# Interface mutations in a minibinder against a Blastocystis double-stranded DNA-binding family protein

The target is a double-stranded DNA-binding family protein from Blastocystis.

Target sequence: MAGMQNQQQAKEQQQAQEEARKKLLHSLIDTEARARLGRIALVDPAKARSIEDRIIVLAQQGNIGTVTDAQVKAILEGMDTAAHTTVTIKRTKNFDDDDDDIDDDF

Starting binder sequence: SSESKLSELLRKLREAEEALEEAKKEAKKAEKEEKENGGGGSAVIRALLKYYLANQQYLELQAEIENQ

Here is the predicted structure of the unmutated complex.
Amino acid sequence: MAGMQNQQQAKEQQQAQEEARKKLLHSLIDTEARARLGRIALVDPAKARSIEDRIIVLAQQGNIGTVTDAQVKAILEGMDTAAHTTVTIKRTKNFDDDDDDIDDDF
Amino acid sequence: SSESKLSELLRKLREAEEALEEAKKEAKKAEKEEKENGGGGSAVIRALLKYYLANQQYLELQAEIENQ
């Protein structure tokens, strides 16, 4: 039974961690921002958790101000812009490589 | 040796547990004072952040010890 007590304590502490995370984020994030994160979590839970982790890191660095809906959108758009930029660069290279046979303009 | 590594991790776990209990008390106190006085949102956030980070460190040490 001693081993069962240790596993019970670990489960309780993991539950306490998630409760603390929820309380912390509730205090850091305004109502509209929290609603947006909830919608993101329905579609892509890992992305929502990444945004939350970034918010916690910013708070740890001393940026303890309320996170607004616009700031959550900006974090999300930064993630999407990086992916879009990569795709655009690949298409531009492909265009330049195909123009070999038109060099004598007459 | 393996026992030396485990002894060091157990020492860190005890220290993390003490820090966690202190942070838990501070977070409860900050939440109670905010409800009674209606101010100090930054103090609540700092206490909750300290508690969250202390709890995370405690759980990470527990997981590392289980891997020994």
């Amino acid at each position: 039974m001693a081993g069962m007590q240790n596993q019970q304590q670990a489960k309780e502490q993991q539950q306490a961690q998630e409760e603390a995370r929820k309380k912390l984020l509730h205090s850091l994030i305004d109502t509209e921002a929290r609603a947006r994160l909830g919608r993101i979590a329905l579609v892509d839970p890992a992305k929502a958790r990444s945004i939350e982790d970034r918010i916690i890191v910013l708070a740890q660095q001393g940026n303890i101000g309320t996170v607004t809906d616009a700031q959550v959108k900006a974090i999300l758009e930064g993630m999407d812009t990086a992916a879009h930029t990569t795709v655009t660069i690949k298409r531009t290279k492909n265009f330049d490589d195909d123009d070999d046979d038109i060099d004598d303009d007459f | 040796s393996s026992e030396s590594k485990l002894s060091e991790l157990l020492r860190k776990l005890r220290e993390a547990e003490e820090a966690l209990e202190e942070a838990k008390k501070e977070a409860k106190k900050a939440e109670k004072e905010e409800k009674e006085n209606g101010g100090g949102g930054s103090a609540v956030i700092r206490a909750l952040l300290k508690y969250y980070l202390a709890n995370q460190q405690y759980l990470e040490l527990q997981a590392e010890i289980e891997n020994q």

The structures and binding changes below are a computer model's predictions for each variant, not measurements.

## The central face of binder helix 2

The first mutant, I45→Q/Y52→Q/N55→W, lowers predicted affinity relative to the starting sequence, which remains the parent. Binder Y52 originally lies against target Q17, A20, R21, L24 and I56, whereas glutamine reaches only Q17 and R21. Binder Q45 gives up target I64 but hydrogen-bonds to the S27 backbone, W55 spreads over target Q13, Q14 and Q17, and the binder shifts. Lost hydrophobic packing is a plausible cause.

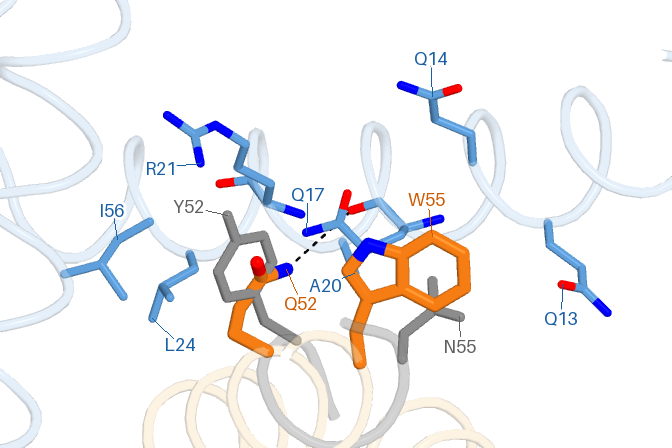
Y52→Q and N55→W near target Q17, R21 and L24, with old side chains gray, new ones orange and target residues blue. Dashes in these pictures mark polar contacts in a single prediction; the description keeps to bonds found in a majority of the models.

With E31→Q/I45→M/L53→R/L59→K, predicted affinity falls sharply. The mutations remove the salt bridge from binder E31 to target K23 and put positive charges where leucines met target Q60, Q13, Q14 and Q17. The binder can no longer be placed reliably, so its new contacts are unknown.

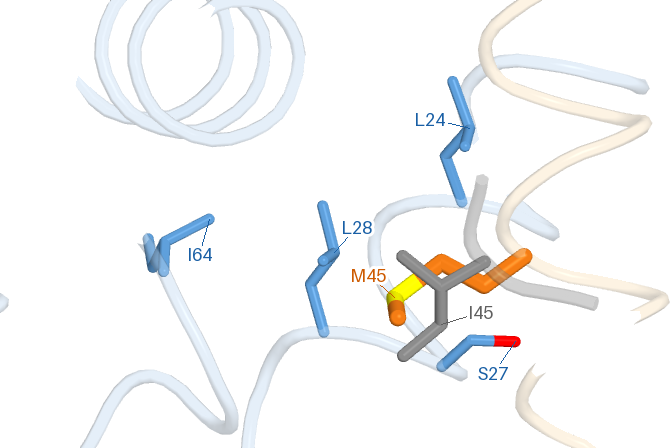
I45→M with target L24, S27, L28 and I64.

S42→E/I45→V/N55→P also brings a large fall in predicted affinity. Binder E42 gains contact with target I64, but P55 loses the hydrogen bond to target Q17, and binder L59 leaves that residue. Proline lacks the backbone NH that a helix relies on, making it the likeliest cause.

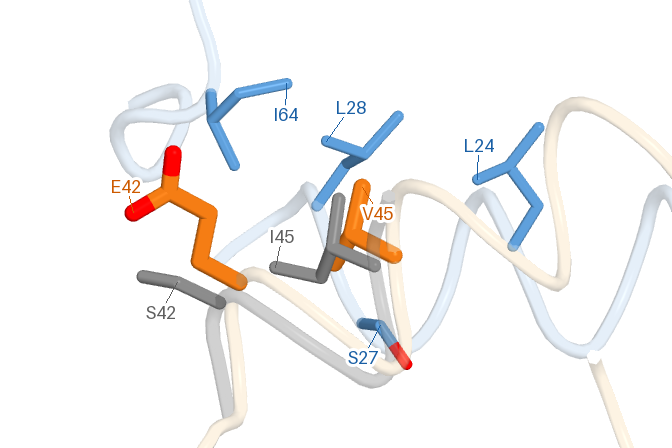
I45→V and S42→E near target S27, L28 and I64.

I45→V alone leaves predicted affinity essentially unchanged and is not retained. Valine loses target S27 but keeps L28 and I64, suggesting that these hydrophobic contacts matter more. The preceding loss therefore probably stems from the other mutations.

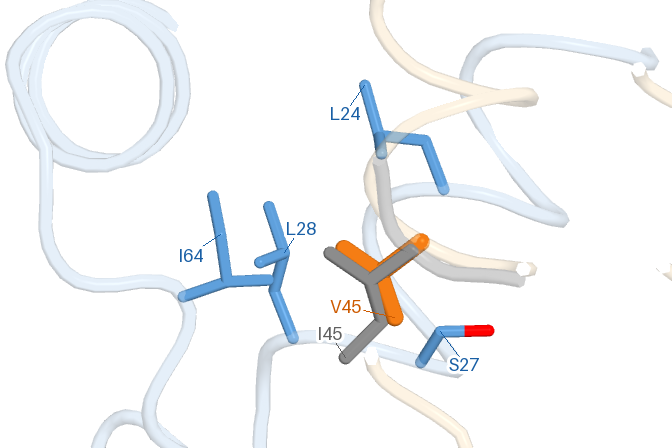
I45→V beside target L24, S27, L28 and I64.

For I45→V/Y52→V/L53→H, predicted affinity falls. Binder V52 retains target A20 and L24 but cannot reach R21 or I56, H53 only grazes target Q60, and V45 now loses target I64. Since I45→V is tolerated alone, the other two mutations are the likelier explanation.

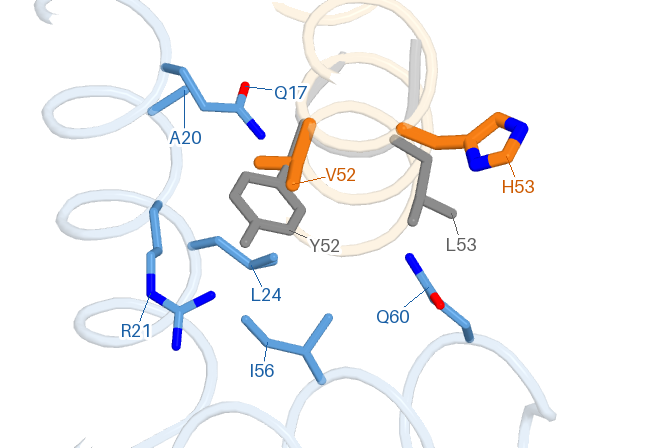
Y52→V and L53→H with target A20, R21, L24, I56 and Q60.

## The start of helix 2 and the target surface around L24 and I64

G41→R raises predicted affinity, and this mutant becomes the parent sequence. Glycine makes no lasting contact, whereas arginine hydrogen-bonds to target T66 and to the backbone of target S27 and I64. Its long side chain, tipped with several hydrogen-bond donors, appears to bridge a target helix and the neighbouring loop.

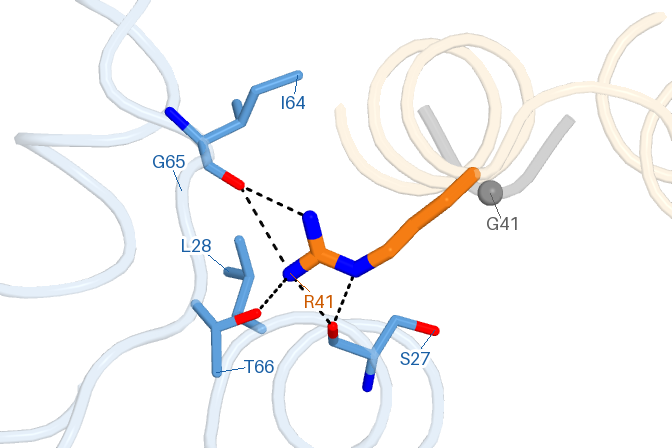
G41→R with target S27, I64 and T66.

In the new parent sequence, I45→L/L53→F/L59→Y makes predicted affinity fall steeply. Binder L45 exchanges target I64 for G65, F53 adds target I56, and Y59 loses target Q17. The binder's E31 salt bridge disappears, as do hydrogen bonds from R41 to target I64 and from the Y52 backbone to target Q17. The altered shapes may unsettle the whole face.

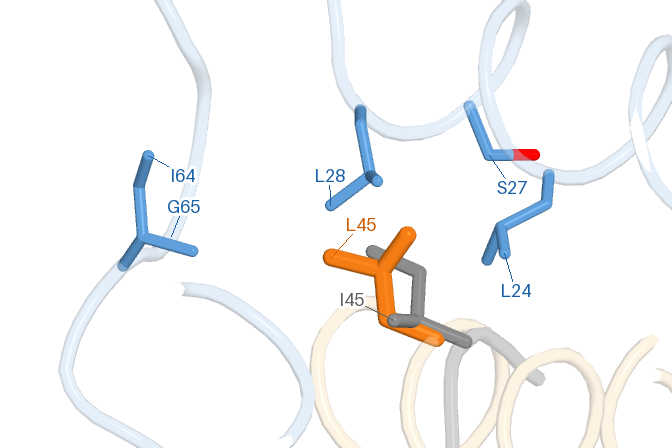
I45→L with target S27, L28, I64 and G65.

The single mutation L49→Y greatly lowers predicted affinity. Leucine sits among target L24, A59 and Q60. Tyrosine trades A59 for target I56, and neighbouring binder L53 loses target Q60, suggesting that the ring is too bulky for this site.

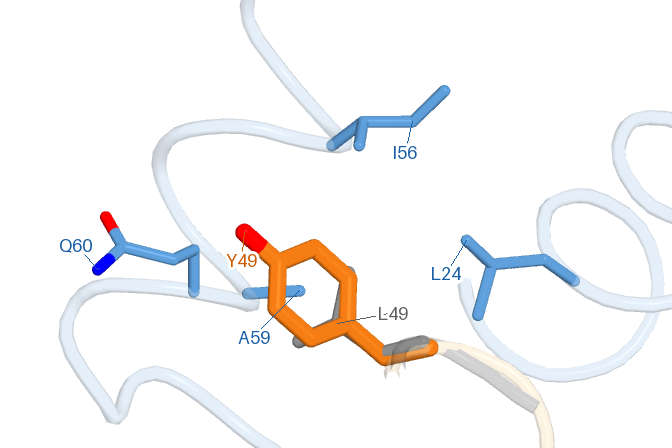
L49→Y among target L24, I56, A59 and Q60.

R41→Q/S42→M/R46→L/Q62→T likewise sends predicted affinity far down. Binder Q41 merely brushes target S27 and makes none of arginine's hydrogen bonds. Binder positions 42 and 46 lose their marginal contact with target I64, while position 62 stays unengaged. Losing R41 probably contributes, although the mutations are not separated.

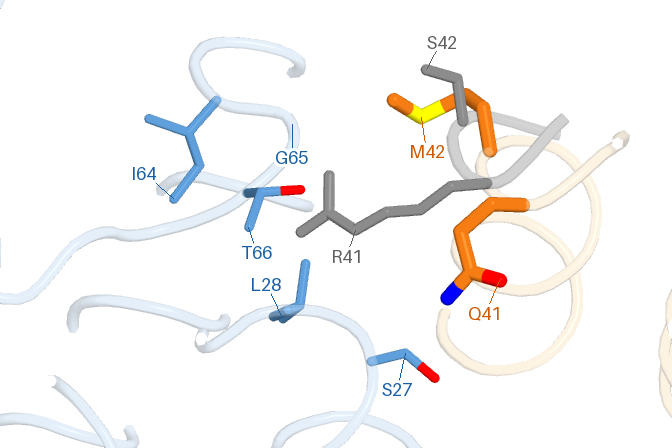
R41→Q and S42→M near target S27, I64 and T66.

With L49→V, predicted affinity falls. Valine still meets target L24, A59 and Q60, so the contacts alone do not explain the result. It may fill the space less completely than leucine, and it is generally less favorable in a helix.

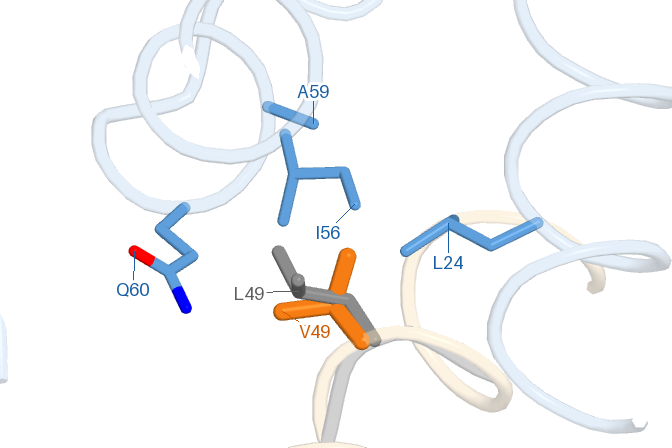
L49→V among target L24, I56, A59 and Q60.

L49→W produces a steep fall in predicted affinity. Tryptophan keeps leucine's partners and adds target I56, yet binder R41 and I45 both lose their hold on target I64. As with tyrosine, a large ring seems to fit only at its neighbours' expense.

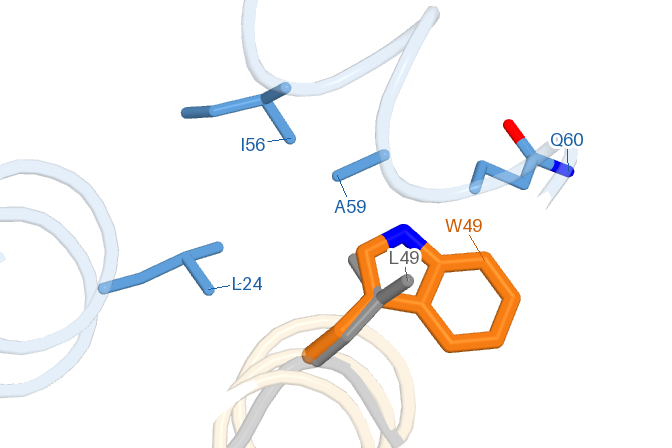
L49→W among target L24, I56, A59 and Q60.

## Along helix 2 to the target's glutamine-rich segment

Q62→P lowers predicted affinity sharply. Neither residue makes a persistent contact with the target, so no lost interaction accounts for the drop. Proline probably distorts or destabilizes binder helix 2, as suspected at position 55.

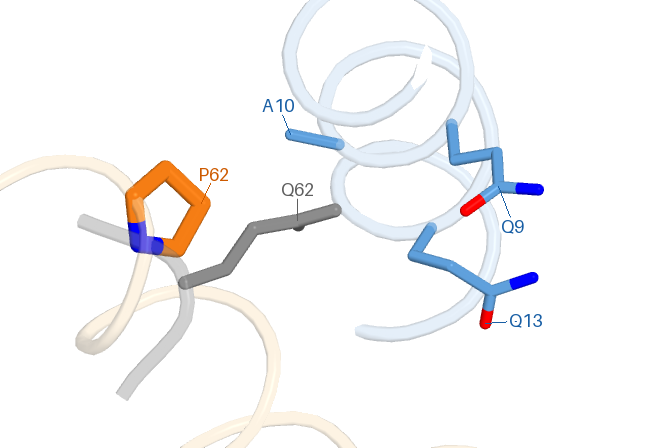
Q62→P near target Q9, A10 and Q13.

In L49→Y/Y51→F/Y58→H, predicted affinity again falls a long way. Binder Y49 and H58 form hydrogen bonds to target Q60 and Q13, respectively, and F51 keeps target A20. However, binder L53 loses target Q60, and R41 loses its bond to target I64. L49→Y, costly by itself, could be sufficient explanation.

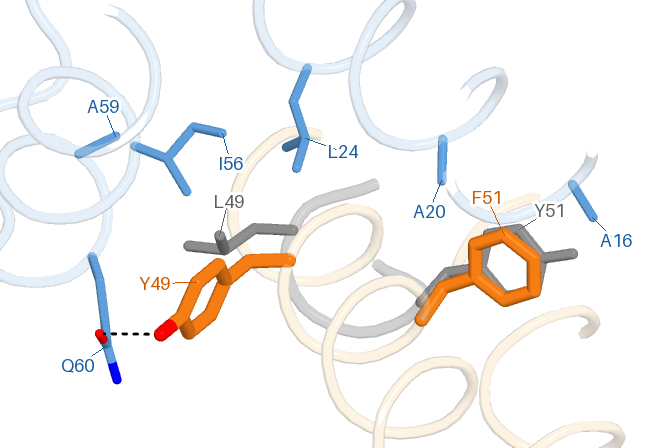
L49→Y and Y51→F with target A20, L24, I56 and Q60.

I45→L/R46→E/L48→V/Q62→R has much lower predicted affinity than the parent sequence. Binder L45 retains only target L28, V48 loses target K23, and E46 has no stable partner. The binder's E31 salt bridge and the R41 bond to target I64 also break. A new hydrogen bond from binder R62 to the target N6 backbone apparently cannot offset these losses.

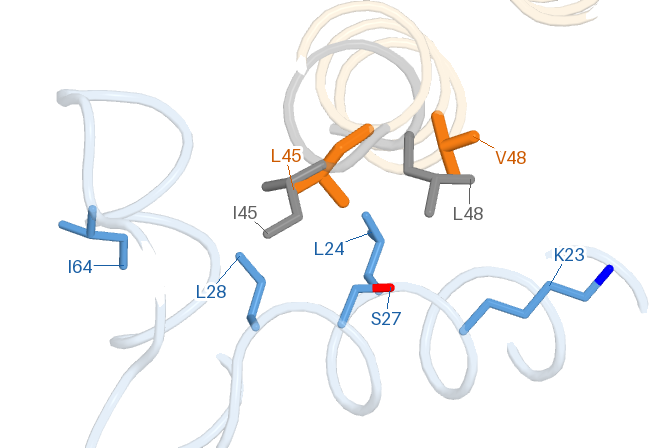
I45→L and L48→V with target K23, L24, L28 and I64.

With Y51→W/Q56→K/L59→N/Q62→Y, predicted affinity rises, and all four mutations enter the parent sequence. Binder W51 covers target E19 as well as A20, while K56, like the glutamine before it, only skims target Q17. Binder N59 hydrogen-bonds to target Q17 and the Q13 backbone, and Y62 bonds to target N6 and rests against Q13. Binder Y52 and N55 lose their bonds to target Q17. The new polar groups plausibly suit this amide-rich stretch, but no single mutation can be credited.

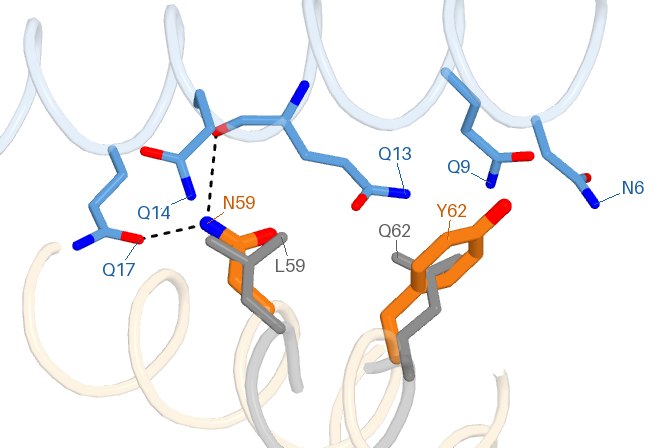
L59→N and Q62→Y with target N6, Q13 and Q17.

S7→A/N59→L/Y62→Q/E66→D lowers predicted affinity. Binder L59 touches target A10, Q13, Q14 and Q17 but lacks asparagine's hydrogen bonds, and Q62 scarcely reaches target N6. Because binder positions 7 and 66 lie outside the interface, the result points to N59, Y62 or both as useful.

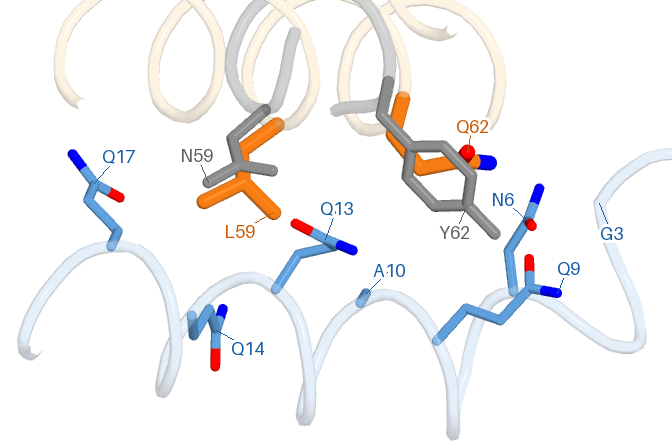
N59→L and Y62→Q with target N6, A10, Q13, Q14 and Q17.

## Binder helix 1 and the middle of helix 2

After L10→E, predicted affinity stays about level, and the parent sequence is kept. Neither leucine nor glutamate engages the target from this helix 1 position, which may be why the added charge matters little.

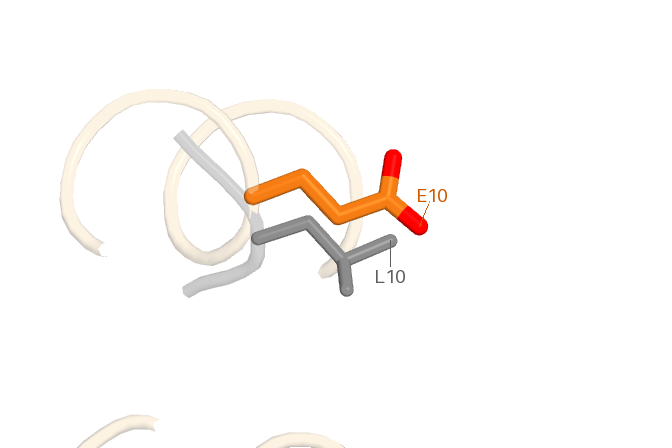
L10→E, with no target residue near enough to show.

Y52→D causes a large fall in predicted affinity. Aspartate touches only target L24, giving up the ring's packing against Q17, A20, R21 and I56 and its hydrogen bond to R21. Binder N59 also loses target Q13. A short, charged side chain seems poorly matched to this broad, partly hydrophobic site, even with target R21 nearby.

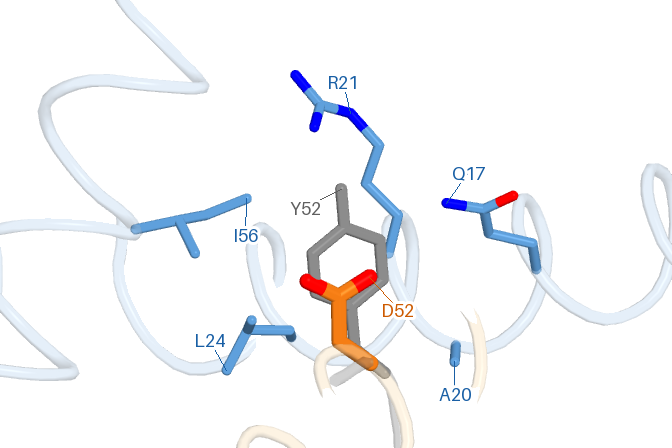
Y52→D with target Q17, A20, R21, L24 and I56.

For L20→S/E31→M/N55→A, predicted affinity rises, and the mutations are retained. Binder S20 hydrogen-bonds to target Q13, where leucine had no lasting contact. Binder M31 replaces the salt bridge with packing against target K23, and A55 keeps target A16 and Q17. Elsewhere, binder E17 gains a hydrogen bond to target Q9, and W51 reaches target A16. The smaller side chains at 20 and 55 may allow a closer approach, though the individual contributions are unresolved.

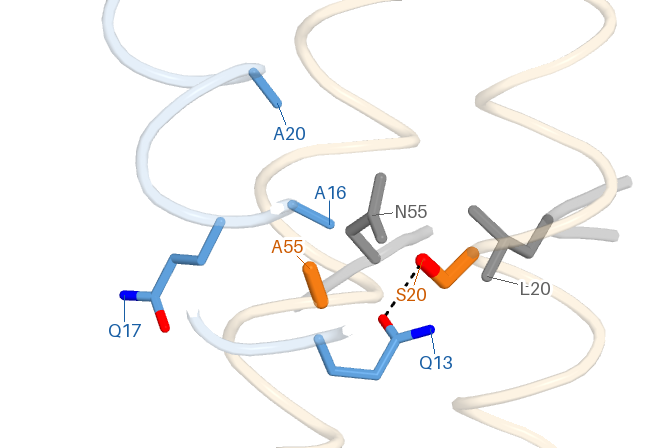
N55→A and L20→S with target Q13, A16, Q17 and A20.

## The whole interface

The best design is this last mutant, which carries L20→S/E31→M/G41→R/Y51→W/N55→A/Q56→K/L59→N/Q62→Y. Its predicted affinity is far above that of the starting sequence, and its interface is modelled with confidence.

Final binder sequence: SSESKLSELLRKLREAEEASEEAKKEAKKAMKEEKENGGGRSAVIRALLKWYLAAKQYNELYAEIENQ

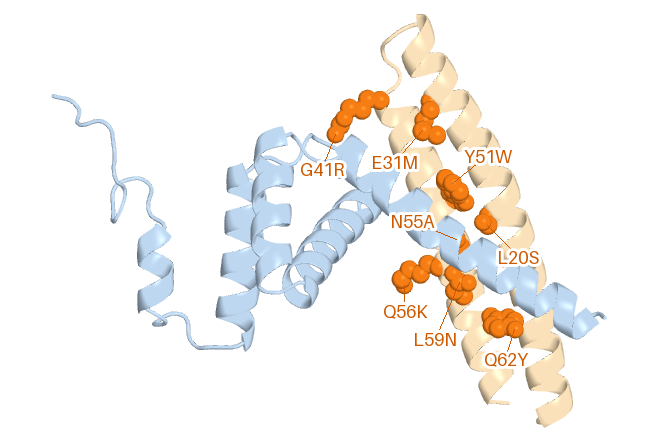
The final complex, with the target pale blue, the binder pale orange and side chains that differ from the start as orange spheres.

The predictions favor a binder helix with a closely fitted hydrophobic center. Binder I45, L48, L49 and L53 cover the target surface formed by L24, L28, A59, Q60 and I64. Position 45 accepts isoleucine or valine, whereas position 49 prefers leucine to the smaller valine and especially to tyrosine or tryptophan. Position 52 favors tyrosine, which spans target Q17, A20 and I56 and hydrogen-bonds to R21.

Around this center, the predictions favor hydrogen bonding, most clearly from binder R41 to target S27 and the I64–T66 loop. Binder S20, N59 and Y62 suit the glutamine-rich segment, with M31, W51 and A55 packing further along the same target helix, although these are supported only in combination. The changes to avoid are proline in helix 2, large rings at position 49, short side chains at position 52, and combinations that pull R41 away from the target loop.